The surface covered by this nanobody consisted of one face of a helix, the edge of a neighboring strand and the loop between them, all on UPF0234 protein HYT90_04135 from unclassified Candidatus Omnitrophota. All structures and binding effects described here were computed, and experiments might show something different.

Target sequence: MSDAHSFDIVSKVNLQELRNALQQAQKEVATRFDFRGSRAGIAFEESPPVVKLTADQPAQLKGVLDVLQGKMAKRGVPLNAFRWDPPDTLPGGGAKQQGHLQQGLSTEHARDIVATIKALGLKVQPRIDGDAVRVSAKAIDDLQTVIQAVRAKGFPVPLQFENYR

Starting nanobody: QVQLAETGGGLVQPGGARTLSCAASESSSSFNSMGWYRQAPGKPRELVAEISSDGDTEYGDSLKGRFTISRDNAANTVNLQMNNLAPEDTALYYCNAKLLTPLEYQPYWGQGTQVTVSS

The predicted pose of the binder on its target:
């Protein structure tokens, strides 16, 4: 065993809480006066995991998104769990928008995290391990500096720092 | 794909009665509710009547007592009985069905049927 320390950088979304937030948002959109007489709707596909929003026009679409994001926030689901495509218009009027669930670190985000860590110039060893990044170092203070820098960078996905050794 | 077809519209004398019918192209048992909305020229679409799968009903303001909604699940239809019609009831009447599952909320709309009340 070495005297090195380590932690993992991961991206996790609580799928049960997300489904609960979706169901609450769907019920609100189905019943609320300003939505119930319209094309407003919310669907979730599981493979690949995508949320699809519909509405009569872009302003209403933003209202549907706000309902969903409000329920997510109340249940502790990070809003950046979804990467949103730009809104689009439907033939014959109406609007739609898709959000893609970000679960696990993509190769692109993992590489960007590693590059951010390497740019610090610390004696740390970041490596990509599946859908996570493991960071090891002899000095705990260097690992704490890594955590602060990664948080400050503001990556567009939820990040958790776990599995401290 | 869900399709809704309205029938029963047309010209009606004041004080008259008319029944609108809406047929669904697919199983009505999957819908949480079905109902009717209407839109007069220059006005927003408004609720006329809605019936849930368990039979609960809701009516637009001032329409209860004159209008009655009923559902025939075997025929996949929803009917709107309209009594004592007045010129202010003139509108395009739309059938609506709402699907709510664990994965989605989706409203479906018919193309509408015109009801015109004139002497």
């Amino acid at each position: 065993m070495s005297d090195a320390h380590s932690f993992d950088i991961v991206s996790k979304v609580n799928l049960q809480e997300l489904r609960n937030a979706l169901q609450q948002a769907q019920k609100e959109v189905a019943t609320r006066f300003d939505f119930r007489g319209s094309r407003a709707g919310i669907a979730f596909e599981e493979s690949p995991p995508v949320v699809k929003l519909t509405a009569d026009q872009p302003a209403q679409l933003k209202g549907v998104l706000d309902v969903l994001q409000g329920k997510m926030a109340k249940r502790g689901v990070p809003l950046n769990a979804f990467r949103w495509d730009p809104p689009d218009t439907l033939p014959g009027g109406g609007a739609k928008q898709q959000g893609h669930l970000q679960q696990g670190l993509s190769t692109e985000h993992a590489r960007d995290i590693v590059a951010t860590i390497k740019a610090l110039g610390l004696k740390v060893q970041p490596r990509i391990d599946g859908d996570a990044v493991r960071v090891s170092a002899k000095a705990i203070d260097d690992l704490q500096t890594v955590i602060q820098a990664v948080r400050a960078k503001g990556f567009p996905v939820p990040l958790q720092f776990e599995n401290y050794r | 794909q869900v399709q809704l077809a309205e029938t029963g519209g047309g010209l009606v004398q004041p004080g008259g009665a008319r029944t609108l019918s809406c047929a669904a192209s697919e199983s009505s048992s999957s819908f949480n509710s079905m109902g009717w909305y209407r839109q007069a020229p220059g006005k927003p679409r408004e609720l006329v009547a809605e019936i849930s799968s368990d039979g609960d009903t809701e009516y637009g303001d001032s329409l209860k007592g004159r209008f009655t909604i009923s559902r025939d699940n075997a025929a996949n239809t929803v009917n709107l009985q309209m009594n004592n019609l007045a010129p202010e009831d003139t509108a395009l009447y739309y059938c609506n069905a709402k699907l709510l599952t664990p994965l989605e909320y989706q409203p479906y709309w018919g193309q509408g049927t015109q009801v015109t009340v004139s002497s």

The binder's CDR3 lay against the helix and paired through its backbone with target strand residues I42 and F44. In the target's loop, R36 was surrounded by binder residues Y37, E50, E58 and K98, while the binder's W109 rested on G37 and S38. Each candidate was made from the best design so far, called the parent, and compared with it.

The first candidate carried L103V. In CDR3, L103 touched target E46 and made backbone hydrogen bonds with Q26 and F44. Predicted affinity was lower, so the starting design remained the parent. Valine kept both hydrogen bonds but lost the E46 contact, suggesting that its shorter side chain lacked the reach this position needed.

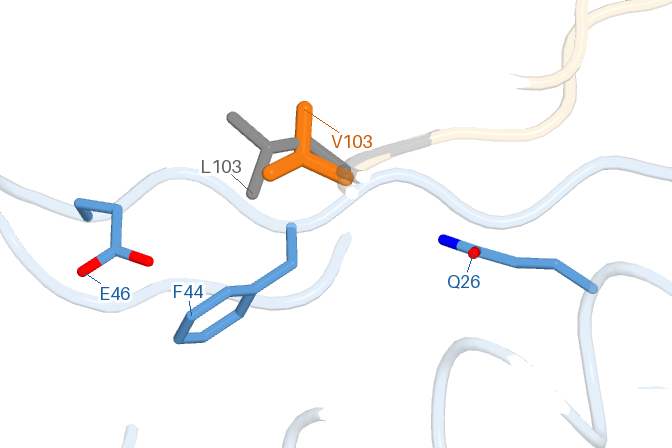
L103V, with the old side chain in gray, the new one in orange and target residues Q26, F44 and E46 in blue. Each close-up shows one of several predicted models, with close polar atoms joined by dashes; the text follows the consensus of the predictions, so the two can differ.

E50Y+L100R+Y105N changed three contacts at once. E50 in CDR2 formed a salt bridge with target R36, L100 in CDR3 leaned on Q26, and Y105, also in CDR3, spread across Q26, V29, A30, A40 and G41. The calculation strongly disfavored this candidate. No reliable binding arrangement emerged; losing a complementary charge or a broad aromatic contact could each have contributed.

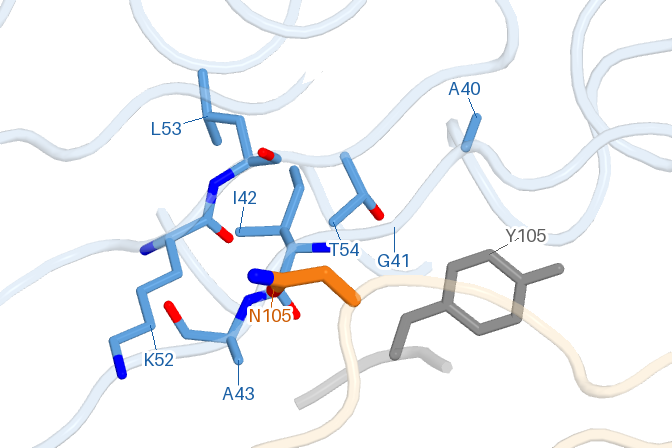
Y105N, overlaid on the parent's pose, near target residues A40 to A43 and K52 to T54.

K98N replaced the CDR3 lysine that lay against target R36 and hydrogen-bonded to its backbone. It scored far below the parent. The binder could not be placed with confidence, perhaps because asparagine was too short to reach the target's backbone.

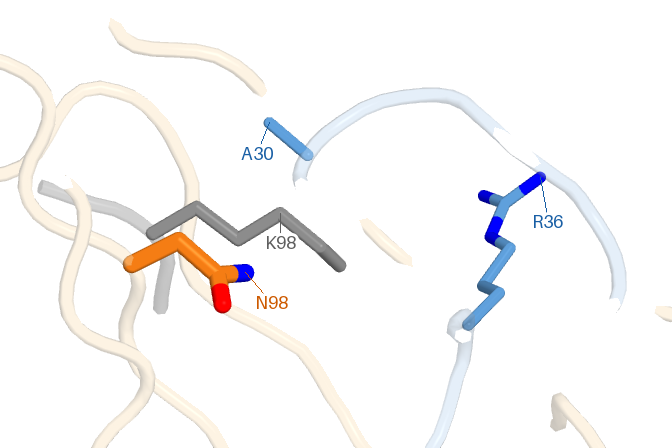
K98N with target residues A30 and R36.

Next came E104T, at a CDR3 position resting on target A43. It was predicted to strengthen binding and became the parent. Threonine kept the A43 contact, while binder K98 stopped packing against target R36, although their positive charges were close. These contacts did not explain the gain. One possibility is that threonine, which favors extended backbones, suited a segment paired with a strand.

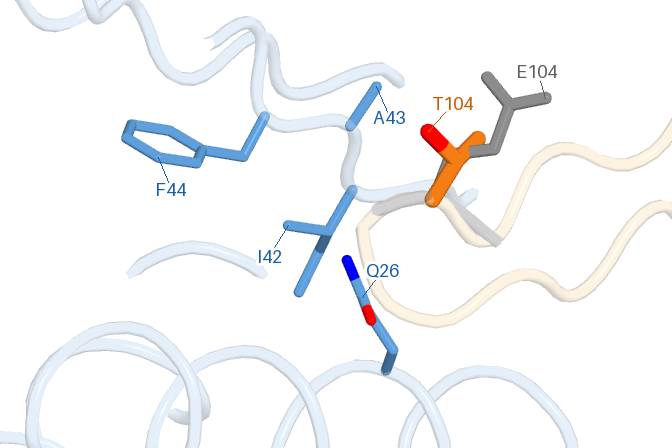
E104T with target residues Q26, I42, A43 and F44.

In L100Y+Y105W+P107T, larger aromatics replaced two residues facing the target helix, L100 at Q26 and Y105 at Q26, V29 and A30. Threonine replaced the CDR3 proline lying on target R39 and A40. Predicted affinity was much lower, and the complex was too uncertain to interpret. Crowding at the helix and loss of proline's rigidity were both plausible causes.

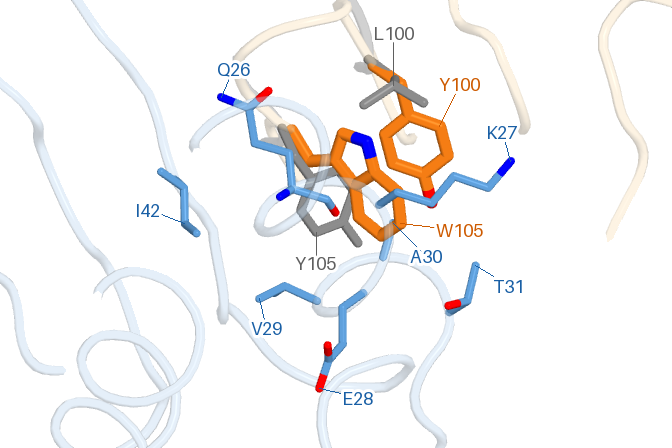
Y105W and L100Y, overlaid on the parent's pose, with target residues Q26 to T31 and I42.

L103Y+T104I+Y105F altered the stretch running beside the strand, where L103 touched target E46, T104 touched A43 and Y105 reached from G41 to the helix. This candidate scored far below the parent and gave no dependable pose. Phenylalanine lacks only the hydroxyl of tyrosine, but with two neighbors also changed, the value of that hydroxyl remained unknown.

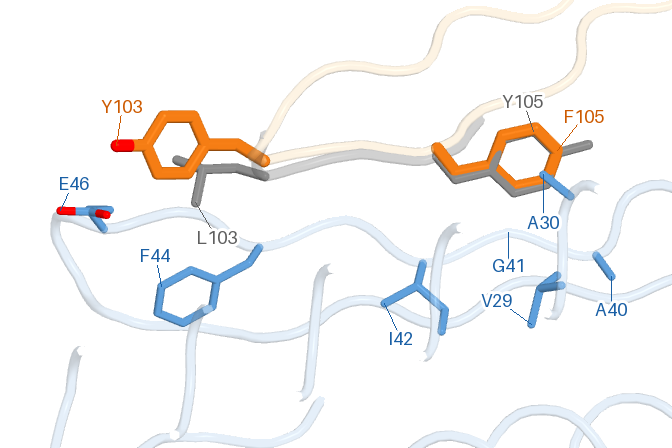
Y105F and L103Y with target residues including V29, A30, I42, F44 and E46.

Y105T changed only the tyrosine, whose side chain covered target Q26, V29, A30 and G41. The substitution was predicted to weaken binding greatly, and no trustworthy complex was obtained. Threonine could in principle make the same backbone bond to target I42, so the loss pointed to the side chain, which probably filled the space between helix and strand.

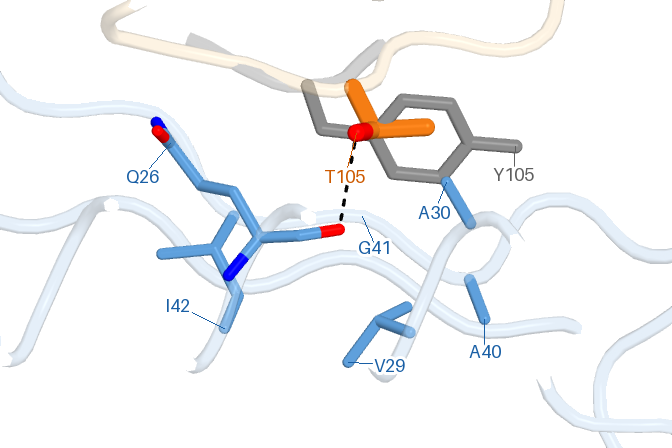
Y105T with target residues Q26, V29, A30 and A40 to I42.

E50K+E58V+Y105I replaced both CDR2 glutamates that formed salt bridges with target R36, together with the tyrosine on the helix. It was heavily disfavored by the calculation, which left the binder's placement unresolved. A lysine facing an arginine would be expected to repel it, although losing the tyrosine might have been damaging enough alone.

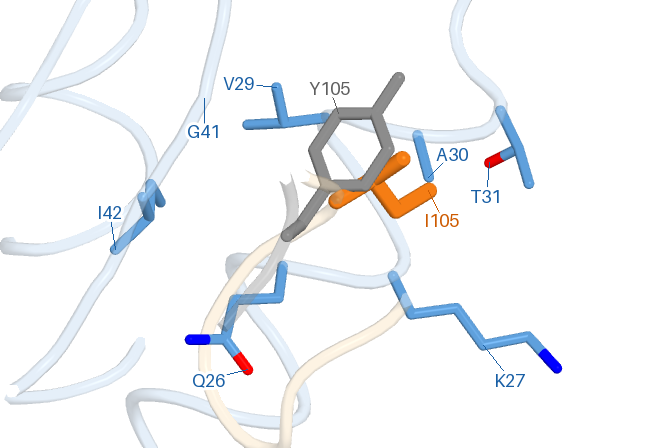
Y105I, overlaid on the parent's pose, with target residues including Q26, V29, A30 and I42.

K98R+L100M+L103Y changed the lysine bonded to the backbone of target R36, the leucine on Q26 and the leucine on E46. Predicted affinity was higher, and all three substitutions joined T104 in the parent. R98 now hydrogen-bonded to the backbone of target A30, and M100 packed against that same alanine. Y103 gave up the leucine's contacts and lay on helix residues R19, L22 and Q23, while the backbones of binder T101 and T104 bonded to target Q26. Wider coverage of the helix probably helped, but no single substitution could take the credit. L103Y had also appeared in a disfavored combination, a reminder that a group's result does not apply to each member.

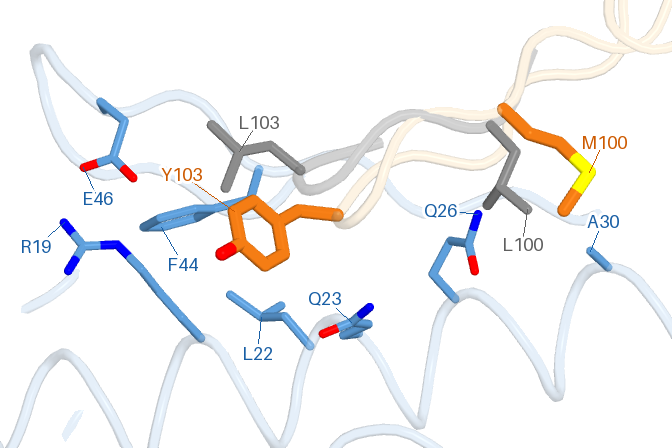
L103Y and L100M with target residues R19, L22, Q23, Q26, A30, F44 and E46.

E58Y+R98Y+M100R exchanged one salt-bridge partner of target R36 and the two residues that had just engaged A30. The candidate scored far below its parent. Without a credible pose the cause stayed open, though removing an acid near R36 and putting a charge against a nonpolar alanine both looked chemically unfavorable.

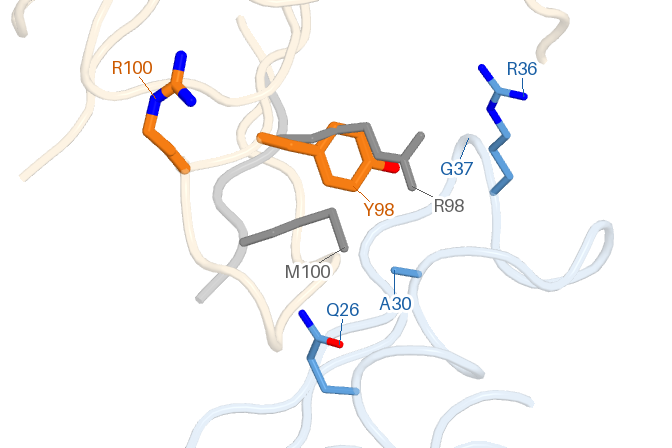
R98Y and M100R, overlaid on the parent's pose, with target residues Q26, A30, R36 and G37.

Y105S put serine in place of the ring lying on target Q26, V29 and A30. Predicted affinity was far lower, with no well-defined complex. As with threonine, a small polar side chain apparently could not stand in for the ring, even with Y103 now covering more of the helix.

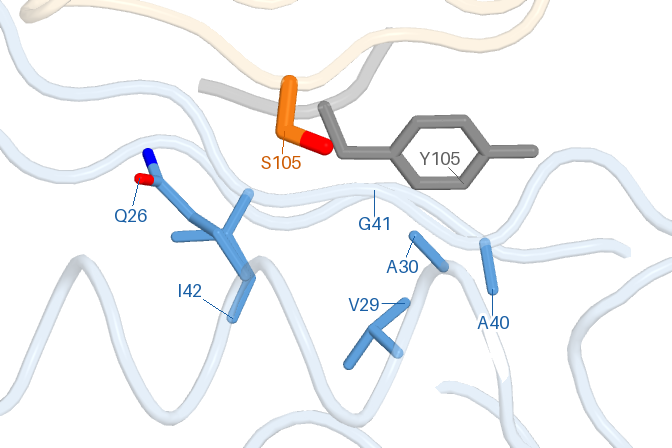
Y105S with target residues Q26, V29, A30 and A40 to I42.

M100L+Y103L+T104E returned three positions to their starting residues. In the parent, M100 touched target A30, Y103 touched R19, L22 and Q23, and T104 contacted Q26 and A43. The calculation strongly disfavored the reversal and could not position the binder reliably. Since this candidate differed from the start only by K98R, that arginine seemed insufficient without the accompanying changes.

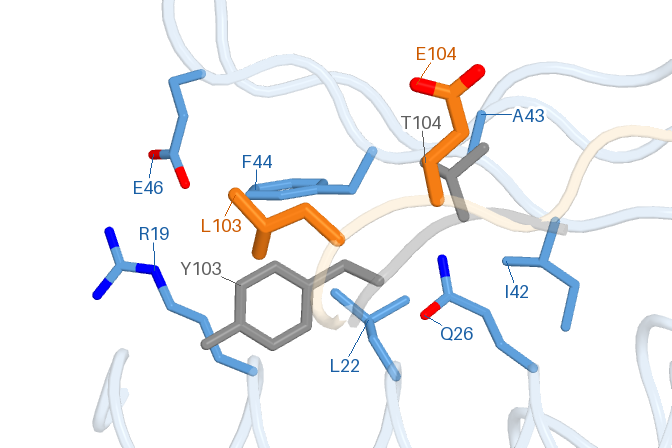
Y103L and T104E with target residues including R19, L22, Q26, A43 and E46.

T104F introduced an aromatic ring where threonine touched target A43 and bonded through its backbone to Q26. It was predicted to weaken binding sharply. F104 still touched A43, but the loop's contacts shifted. Binder positions 101 and 104 lost their bonds to Q26, M100 left A30, and Y103 left Q23. In exchange, Y103 gained backbone bonds to target Q26 and F44, and Y105 regained G41. The bulky ring may have disturbed the loop's fit on the helix by more than those new contacts could repay.

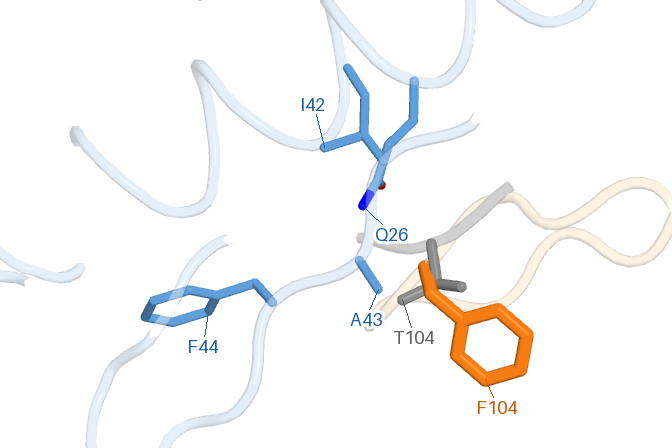
T104F with target residues Q26, I42, A43 and F44.

E50D+P102N+T104N shortened an acid paired with target R36, replaced a CDR3 proline that only grazed Q23 and Q26, and changed the threonine on A43. It scored far below the parent, and its contacts could not be assigned with confidence. Aspartate may have kept the charge without the necessary reach, or the asparagines may have loosened the loop.

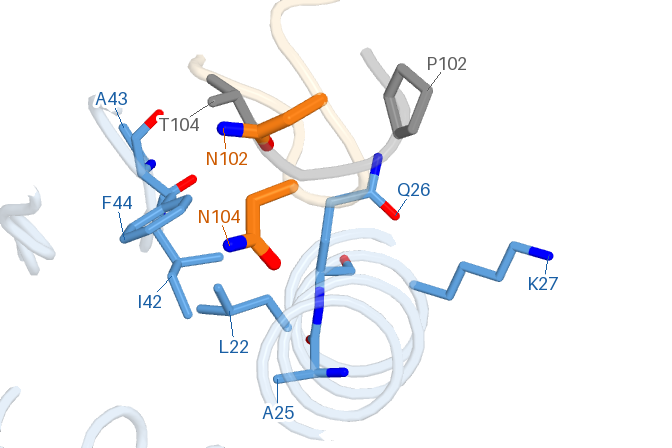
T104N and P102N, overlaid on the parent's pose, with target residues including L22, Q26, A43 and F44.

T101Q lengthened a CDR3 residue whose backbone hydrogen-bonded to target Q26. The calculation favored it, and it was carried forward. Q101 kept that bond, and binder Y103 gained a backbone pairing with target F44. Because glutamine added no contact of its own, the benefit was probably indirect, letting the loop meet the strand while staying on the helix.

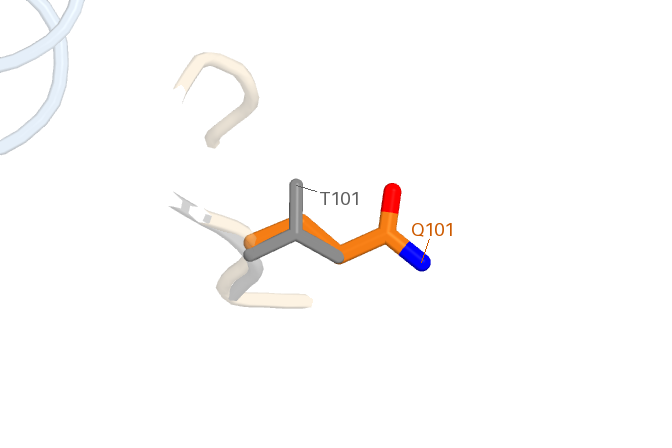
T101Q, with no target residue close enough to be drawn.

That candidate was the best design overall. It carried K98R+L100M+T101Q+L103Y+E104T, had a confidently modelled interface and scored far above the starting nanobody.

Final nanobody: QVQLAETGGGLVQPGGARTLSCAASESSSSFNSMGWYRQAPGKPRELVAEISSDGDTEYGDSLKGRFTISRDNAANTVNLQMNNLAPEDTALYYCNARLMQPYTYQPYWGQGTQVTVSS

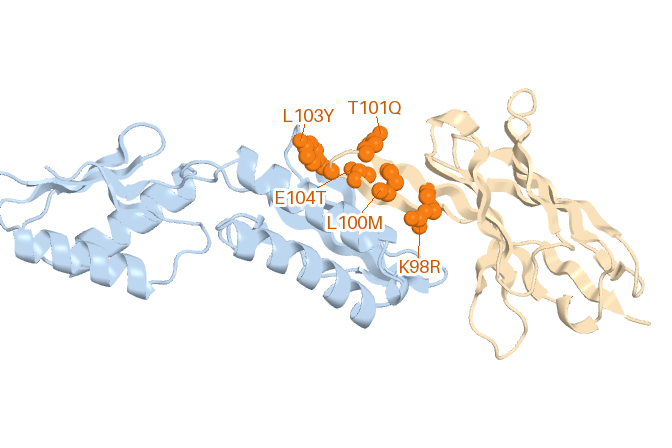
The final complex, with the target in pale blue, the binder in pale orange and the side chains that differ from the start as orange spheres.

Taken together, the predictions favored a binder that held the target's loop, helix and strand edge at once. At the loop, the best design kept glutamates at binder positions 50 and 58 to pair with target R36, with Y37, P107 and W109 covering target R36 to A40. None of these was changed alone, so their individual importance was inferred. At the helix, the clearest preference was for tyrosine at binder position 105, over target Q26, V29 and A30. A long hydrogen-bond donor at 98, a flexible nonpolar methionine at 100 and a second tyrosine at 103 were favored as a set. Along the strand, the calculation preferred a compact threonine at 104 and backbone pairing with target I42 and F44, apparently helped by glutamine at binder position 101.

The predictions argued against small polar residues at 105, shorter side chains at 98 or 103, and a bulky ring at 104. Every combination that altered an acidic partner of target R36 or replaced binder Y105, even with another aromatic, was also strongly disfavored.